Client: Which surface of the target does this antibody cover?

Consultant: It spans several strands, one side of a helix and the adjoining loops, one of them acidic. The target is an ACT domain-containing protein from Nitrososphaerota. All structures and binding effects here are computed, and none is measured.

Client: The target sequence is: MSRRRLLVRLSNSYEAVLKLLLFAKQGRISLRELHLKSDDDEISAEMVVEAPPEKVDWFVKKASGSPIVIECRSLE

The starting Fv is: VH: QVQLVQSGAEVKKPGSSVKVSCKASGGSFNDYFIIWVRQAPGQGLEWMGRILPKYGATNYAQKFQGRVTITADKSTTTAYMELSSLRSEDTAVYYCARSGGFENSLVMADWGQGTLVTVSS VL: DIQMTQSPSTLSASVGDRVTITCRASQSIYSKLAWYQQKPGKAPKLLIYKASNLQSGVPSRFSGSGSGTEFTLTISSLQPDDFATYYCQQYLGVGTTFGQGTKLEIK

Predicted starting complex, target first:
């Protein structure tokens, strides 16, 4: 179990935020913090999660494969 | 300086598949998208899909969904695009490109030289 | 899909001229627009991203402007090396699309 910080760029829509949360639920990712900011053209999300590294990698891959997620990466 | 070198021209028959390679050097491979775009003779540019090599995550244009497969081999810093069930209208130059940084991950900053794929009987 | 329409389709101009190429989006793309230059037989080359940001190594005679649905690429003093086809690209979301191209011919 490790605490990881993720940075996500989303399409500016409620569906994008809902999909991101659904992916976290599907991966059984423990969501500790979620900070959302909406600009005119995108929603940025900063997530603090706790999960084994392989689940975090699965989540990043799952999110990055969705067309409403522009990019998802783990911060260090 | 990033360089992308693509495999050579190919002549294919209708119904077959083609797999084009794109070898990257001189920069980070895992953290940037590799994007595939094609251009039919005398026509404009058409986005096909992308891969993020670090995770193997892909997105495909709906037109190509089901016929295109994009993969990456991190150990050789090479991306591949495979297009199946080829038709004459798939005759085009196929380009790979590396995206810009995080904020510009959909922009094609560095381009390969292109690979001509000709589909004819 | 967001449709991108370029005008004019072909533009003839002389060395030293100021030229303007326009690109219109079917809906707002904010500033998520890039411009590319393509010479015959070569891969496209990125000129401008985020509507107005000049890519490294691109001559300063190139500039971009606009936001929302209307965008322009301007070459302030046309050089012989600028003979090419120019494409705009919207990149609002993953499903990016290109304009049909503008061919710039030197008189």
């Amino acid at each position: 179990m490790s605490r990881r910080r993720l940075l996500v760029r989303l399409s500016n829509s409620y569906e994008a935020v809902l999909k991101l949360l659904l992916f976290a639920k599907q991966g059984r990712i423990s969501l500790r913090e979620l900070h959302l900011k909406s600009d005119d053209d995108e929603i940025s999300a900063e997530m603090v999660v706790e999960a084994p590294p392989e689940k975090v990698d699965w989540f990043v891959k799952k999110a990055s494969g969705s067309p409403i997620v522009i990019e998802c990466r783990s911060l260090e | 300086q990033v360089q992308l070198v693509q495999s050579g021209a190919e002549v294919k028959k209708p119904g077959s598949s083609v797999k084009v390679s794109c070898k990257a050097s001189g920069g980070s491979f895992n953290d940037y998208f590799i994007i595939w775009v094609r251009q039919a003779p005398g026509q404009g540019l058409e986005w096909m899909g992308r891969i993020l090599p670090k995770y193997g995550a892909t997105n495909y244009a709906q037109k190509f969904q089901g016929r295109v497969t994009i993969t990456a081999d991190k150990s050789t810093t090479t991306a591949y695009m495979e297009l199946s069930s080829l038709r004459s209208e798939d005759t085009a130059v196929y380009y790979c490109a590396r995206s810009g940084g995080f904020e510009n991950s959909l922009v094609m900053a560095d381009w390969g030289q292109g690979t001509l794929v000709t589909v004819s009987s | 899909d967001i449709q991108m329409t370029q005008s004019p389709s072909t533009l003839s101009a002389s060395v030293g001229d100021r030229v303007t190429i326009t690109c219109r989006a079917s809906q707002s793309i904010y500033s998520k627009l890039a411009w590319y230059q393509q010479k015959p037989g070569k891969a496209p080359k990125l000129l401008i991203y985020k509507a107005s940001n000049l890519q490294s190594g691109v001559p300063s005679r190139f500039s971009g402007s606009g936001s929302g649905t209307e965008f322009t690429l301007t070459i302030s003093s046309l050089q012989p090396d600028d003979f090419a086809t120019y494409y705009c690209q919207q990149y609002l979301g993953v499903g990016t699309t290109f304009g049909q191209g503008t061919k710039l011919e030197i008189k």

Consultant: Numbering runs sequentially along each chain. Binder residues carry the label VH or VL, and unlabelled residues belong to the target.

Client: Trial 1 combines VH A57R, VH S105H and VL Y30Q. The alanine rests against S64, the serine hydrogen-bonds to R9 and E71, and the tyrosine lies against D40 and D41 while bonding to the D40 backbone. What happens?

Consultant: Predicted affinity falls sharply, and the antibody has no reliable placement from which to read new contacts. Enlarging two small residues may crowd the interface, while glutamine gives up the ring covering the acidic loop. The starting Fv remains the working design.

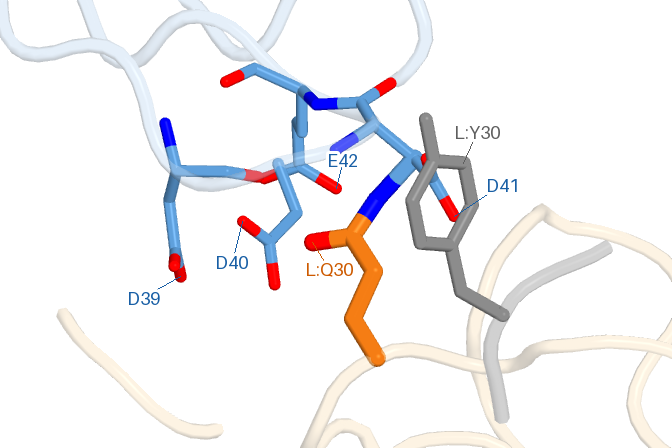
VL Y30Q is shown beside target D39 to E42, with the old side chain gray, the new one orange and target residues blue. Throughout, dashed lines are the polar contacts of just the one model drawn; the text goes by what most predictions agree on, which may be fewer bonds.

Client: Trial 2 pairs VH A57D, at the alanine touching S64, with VH N59T, at an asparagine that hydrogen-bonds to the G65 backbone.

Consultant: This variant is expected to be a much weaker binder, and its pose is uncertain. Burying a charged aspartate against the helix could be costly, though this trial cannot separate the mutations.

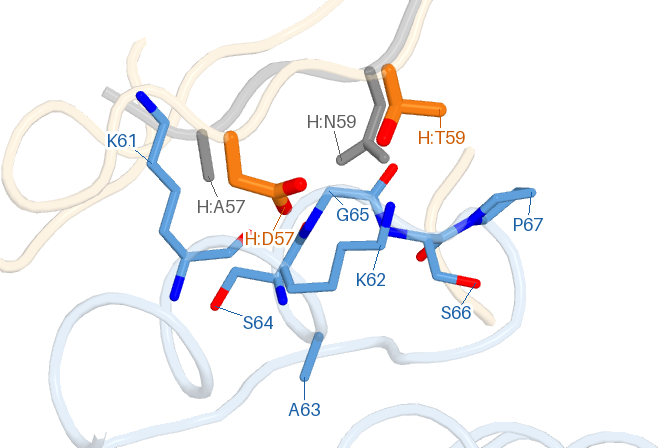
VH A57D and VH N59T are overlaid on the earlier pose, near target K61 to P67.

Client: Trial 3 makes VH N59A and VL Y30V. The old side chains bond to the backbone at G65 and D40 respectively, and the tyrosine also covers D41.

Consultant: The pair is predicted to destabilize the complex severely, leaving no dependable model of the interface. Neither new side chain can form a hydrogen bond, so the binder probably loses two anchors at once.

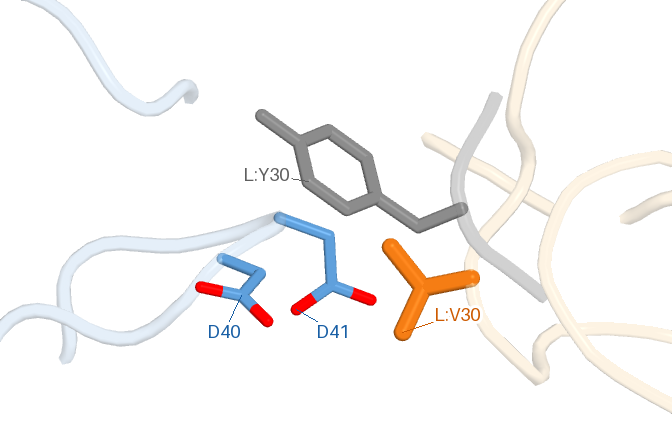
VL Y30V appears with target D40 and D41.

Client: What about trial 4, VH F33G with VH F102P? Both rings contact E71. VH F102 also touches L7, R9 and R73, and its backbone bonds to R9.

Consultant: Predicted affinity falls steeply, and no trustworthy pose emerges. Removing both rings likely strips away much of the packing over the strands, and proline may also reshape CDR-H3.

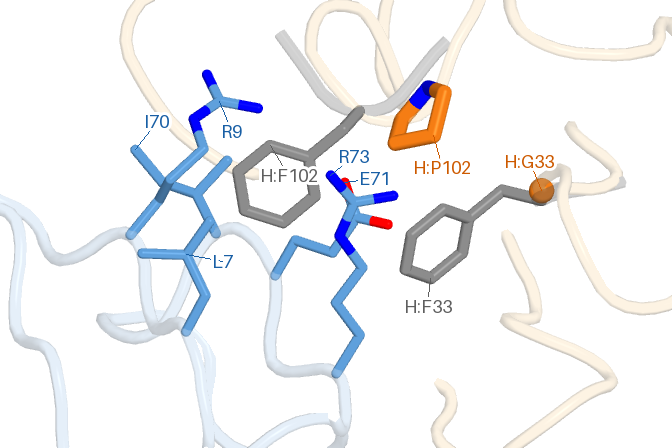
VH F102P and VH F33G are superimposed on the earlier pose, with target L7, R9, I70, E71 and R73.

Client: Trial 5 brings VH A57H, VH F102N and VH S105N. These alter the contact with S64, the ring lying across the strands, and the hydroxyl linking R9 and E71.

Consultant: Together they are predicted to diminish binding greatly. The new contacts are unresolved, but asparagine seems a poor substitute for a broad aromatic surface, and the other replacements may be too bulky.

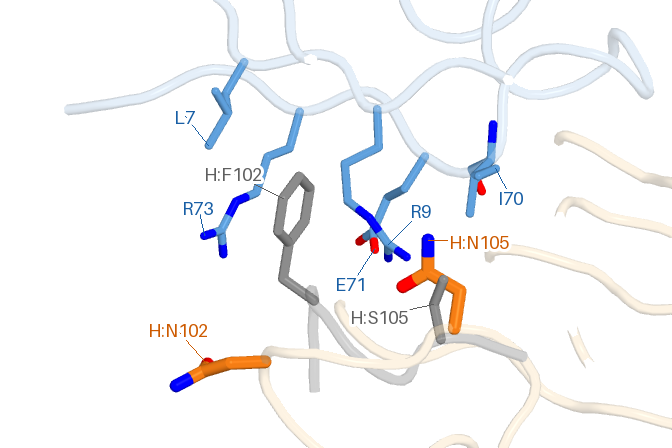
VH F102N and VH S105N are laid onto the earlier pose, around target L7, R9, E71 and R73.

Client: Trial 6 has VH F33Y, VH N104D and VL K32T. The phenylalanine touches E71, the asparagine only grazes R9, and the lysine forms salt bridges with D41 and E42, although it sits near the positive R9.

Consultant: The result is expected to be a far weaker binder, with no settled pose. Losing the salt bridges plausibly outweighs any relief from repulsion by R9, though the other mutations may contribute.

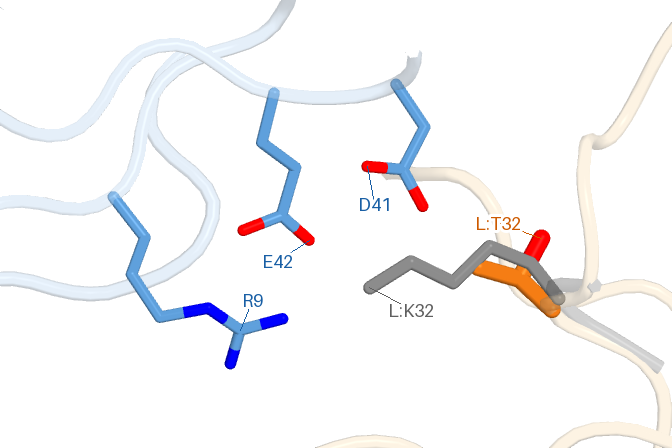
VL K32T is placed on the earlier pose, beside target R9, D41 and E42.

Client: Trial 7 combines VH K54Y, where the lysine has no lasting target contact, with VH N59T, at the asparagine bonded to G65.

Consultant: Predicted affinity rises, and this becomes the working design. The threonine keeps the G65 backbone bond and adds packing against P67, while VH R50 gains a bond to the V69 backbone. VH Y54 makes no steady contact. Threonine's hydroxyl and methyl seem suited to exposed backbone beside a proline, though either mutation could contribute. In hindsight, VH A57D looks the likelier problem in trial 2.

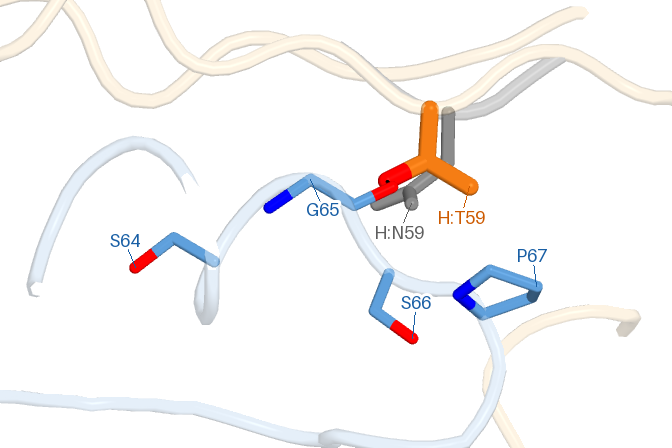
VH N59T is shown with target S64, G65, S66 and P67.

Client: Trial 8 makes VH Y55L and VH E103Y. In the working design, the tyrosine lies along D57, V60 and K61, and the glutamate just brushes R9.

Consultant: These mutations are predicted to destabilize the complex greatly, and the binder cannot be placed with confidence. Leucine may cover the helix less well than a flat ring, or the new tyrosine may disturb CDR-H3.

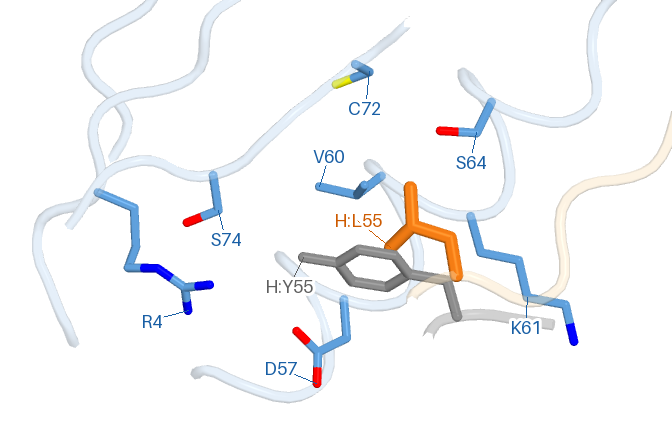
VH Y55L is overlaid on the earlier pose, among target residues including D57, V60 and K61.

Client: Trial 9 is VL Y91H alone, at a CDR-L3 residue with no steady target contact.

Consultant: It is predicted to boost binding and is carried forward. The histidine has no steady contact either, so contacts do not explain the gain. An indirect effect on loop shape is possible.

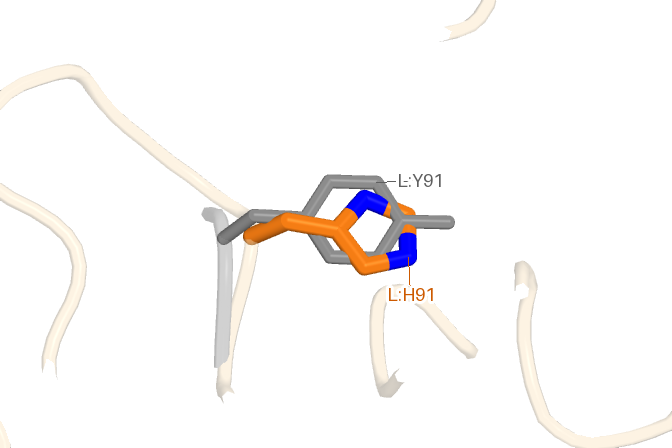
VL Y91H is shown with no target residue near enough to draw.

Client: Trial 10 takes VH F33Y by itself, adding a hydroxyl to the ring that touches E71.

Consultant: Predicted affinity falls, so phenylalanine stays. The tyrosine still touches E71 and even adds a hydrogen bond to the S64 backbone. That bond may not repay the cost of stripping water from the hydroxyl.

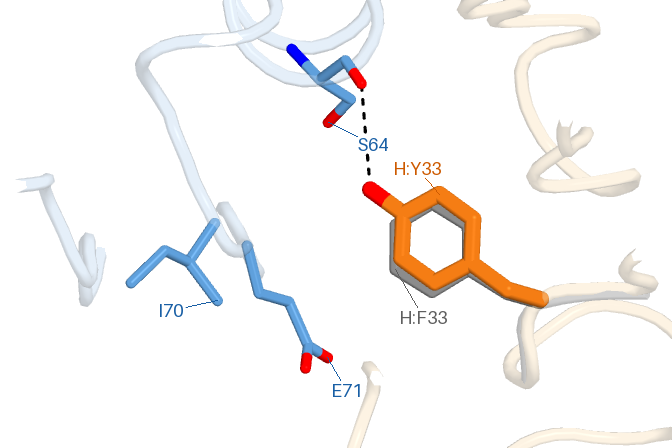
VH F33Y appears with target S64, I70 and E71.

Client: Trial 11 replaces three glycines through VH G101S, VL G93Q and VL G95E. The first grazes E71, and the others have no regular target contact.

Consultant: The set is predicted to stabilize the complex, and all three join the working design. None of the new residues steadily touches the target, but VL K32 picks up packing against D41, and VL V94 against I70. Replacing flexible glycines may steady the loops, although no single mutation can be credited.

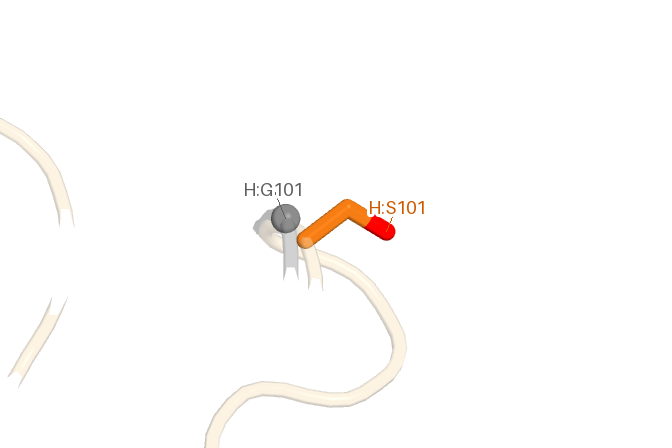
VH G101S is shown without target residues, as none is close enough.

Client: Trial 12 is the reversion VH T59N. The threonine currently bonds to G65 and rests against P67.

Consultant: The revertant is expected to be a weaker binder. Asparagine bonds to the backbone of both S64 and G65, but the P67 packing goes, as does the bond from VH R50 to V69. This isolates a preference for threonine, probably because those contacts are worth more than the added bond.

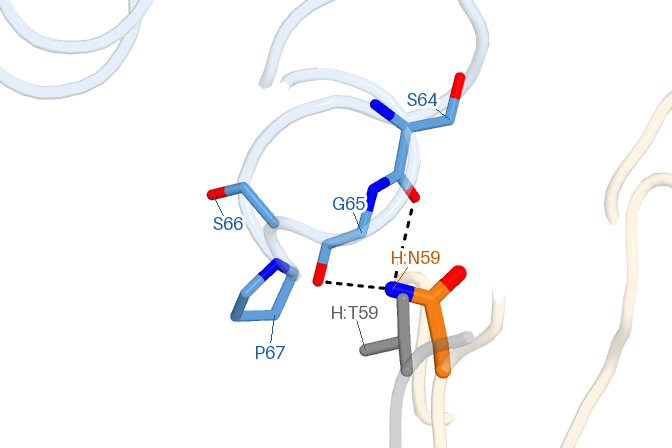
VH T59N is drawn beside target S64 to P67.

Client: Trial 13 combines VH Y55R, VH S105N and VL V94F. The tyrosine covers D57, V60 and K61, the serine bonds to R9 and E71, and the valine touches P67 and I70.

Consultant: Predicted affinity falls a long way, with no credible pose to inspect. Arginine might be repelled by K61, and the other two side chains may be too large for their sites.

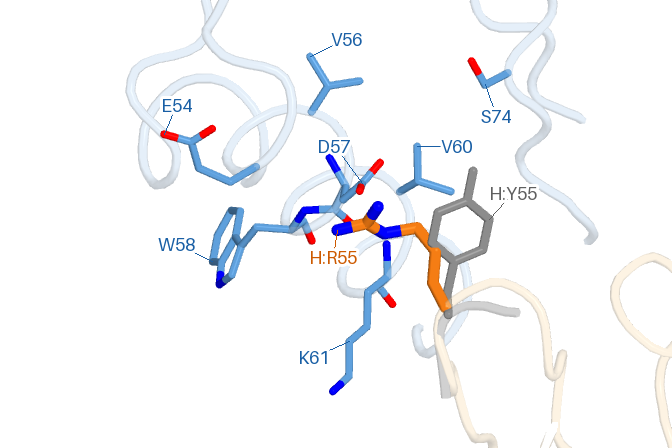
VH Y55R is set onto the earlier pose, with target residues including D57, V60 and K61.

Client: Trial 14 pairs VH T59L, at the contact with G65 and P67, with VL Y30R, at the ring against D40 and D41.

Consultant: They are predicted to diminish binding substantially. Leucine keeps the P67 packing but loses the G65 bond. Arginine preserves the tyrosine's contacts and adds a salt bridge to D41, yet VL K32 loses its own bridge to D41, and VL L92 its packing there. The new charge appears to displace existing partners, though either mutation could drive the loss.

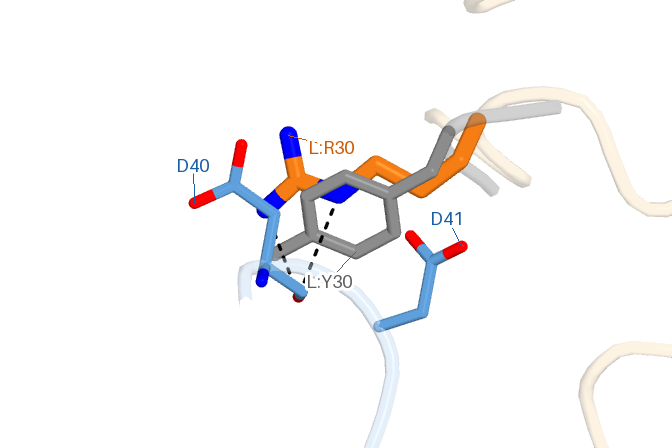
VL Y30R is shown next to target D40 and D41.

Client: Trial 15 makes VH T59N, VL N53T and VL Q93T. Of the old residues, only the threonine steadily contacts the target, at G65 and P67.

Consultant: This combination is predicted to destabilize the complex. Asparagine again bonds to the S64 and G65 backbone without packing against P67, and neither VL threonine engages the target. Given trial 12, the reversion may be explanation enough.

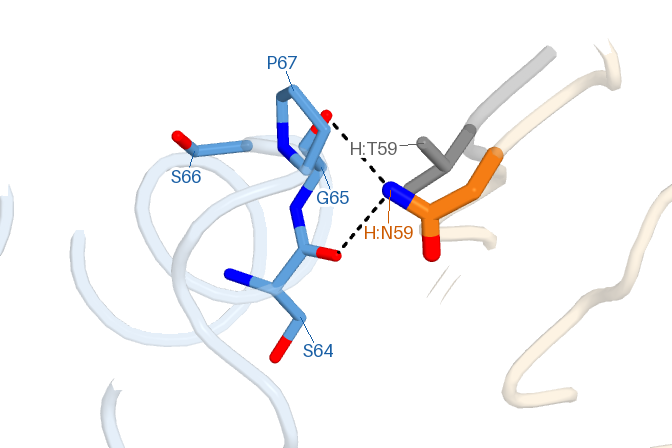
VH T59N appears alongside target S64, G65, S66 and P67.

Client: Trial 16 joins VH R50G to VH T59N. The arginine bonds to the backbone of V69 and I70, and the threonine meets G65 and P67.

Consultant: The variant is expected to be a much weaker binder, and its placement is unreliable. Since the reversion alone costs less, the arginine is probably an important anchor.

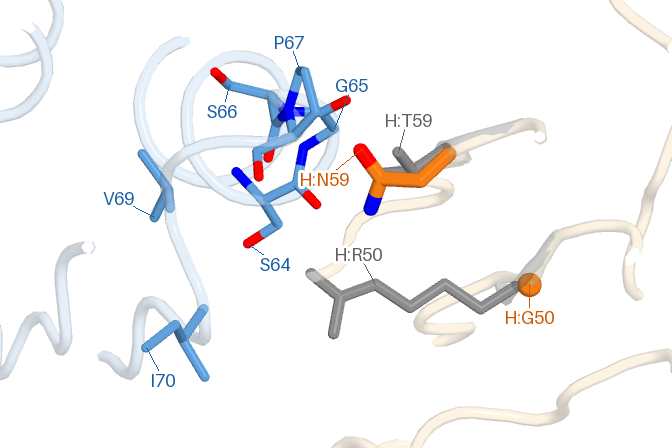
VH T59N and VH R50G are overlaid on the earlier pose, near target G65, P67, V69 and I70.

Client: Trial 17 is VL L92Y, at a leucine resting against D41.

Consultant: Predicted affinity falls, and leucine is retained. The tyrosine only skims N12, D41 and I70, suggesting that the larger ring cannot settle where leucine fits.

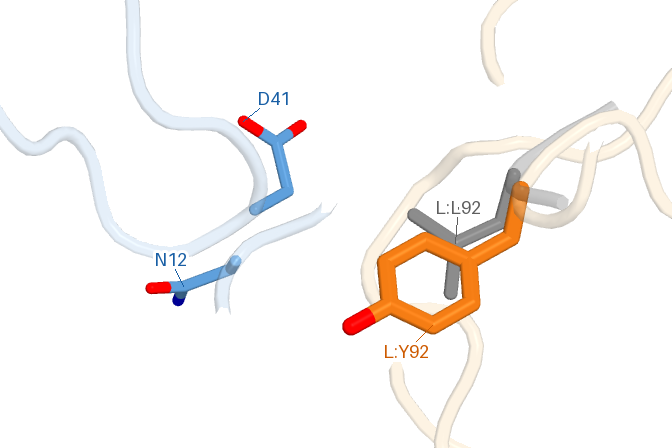
VL L92Y is drawn with target N12 and D41.

Client: Which design comes out best overall?

Consultant: The working design from trial 11, which is expected to be a much stronger binder than the start and has a confidently modelled interface. It carries VH K54Y, VH N59T, VH G101S, VL Y91H, VL G93Q and VL G95E.

Its sequence is: VH: QVQLVQSGAEVKKPGSSVKVSCKASGGSFNDYFIIWVRQAPGQGLEWMGRILPYYGATTYAQKFQGRVTITADKSTTTAYMELSSLRSEDTAVYYCARSGSFENSLVMADWGQGTLVTVSS VL: DIQMTQSPSTLSASVGDRVTITCRASQSIYSKLAWYQQKPGKAPKLLIYKASNLQSGVPSRFSGSGSGTEFTLTISSLQPDDFATYYCQQHLQVETTFGQGTKLEIK

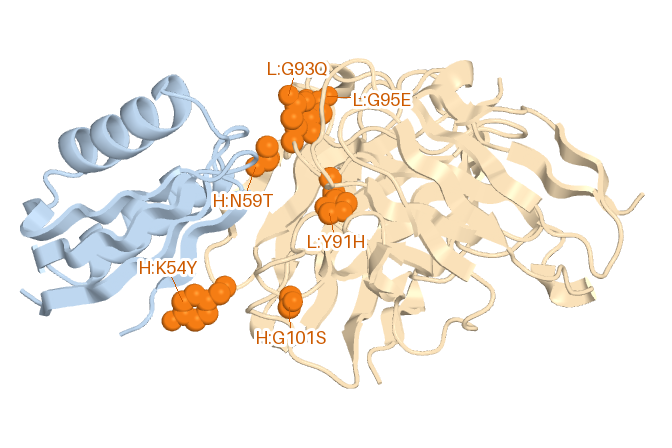
The whole final complex shows the target in pale blue and the binder in pale orange, with side chains that differ from the start as orange spheres.

Client: So what does this target want from a binder?

Consultant: Over the strands, the predictions favor phenylalanines at VH 33 and VH 102, a small hydroxyl at VH 105 linking R9 and E71, and VH L106 against I70. Along the helix, they favor the ring of VH Y55 and the small VH A57. Exposed target backbone is met by VH R50 and VH T59, the latter both bonding to G65 and packing against P67, which the compact VL V94 also touches. At the acidic loop, they favor the aromatic VL Y30, the positive VL K32 and the aliphatic VL L92. Away from direct contact, they favor VL H91 and the three glycine replacements as a group.

Single mutations argue against tyrosine at VH 33 or VL 92 and asparagine at VH 59. Combined mutations suggest, less certainly, avoiding bulk at the small contact residues, loss of the contacting rings or VH R50, and a second positive charge competing for D41. An added hydrogen bond or salt bridge does not by itself mean higher predicted affinity.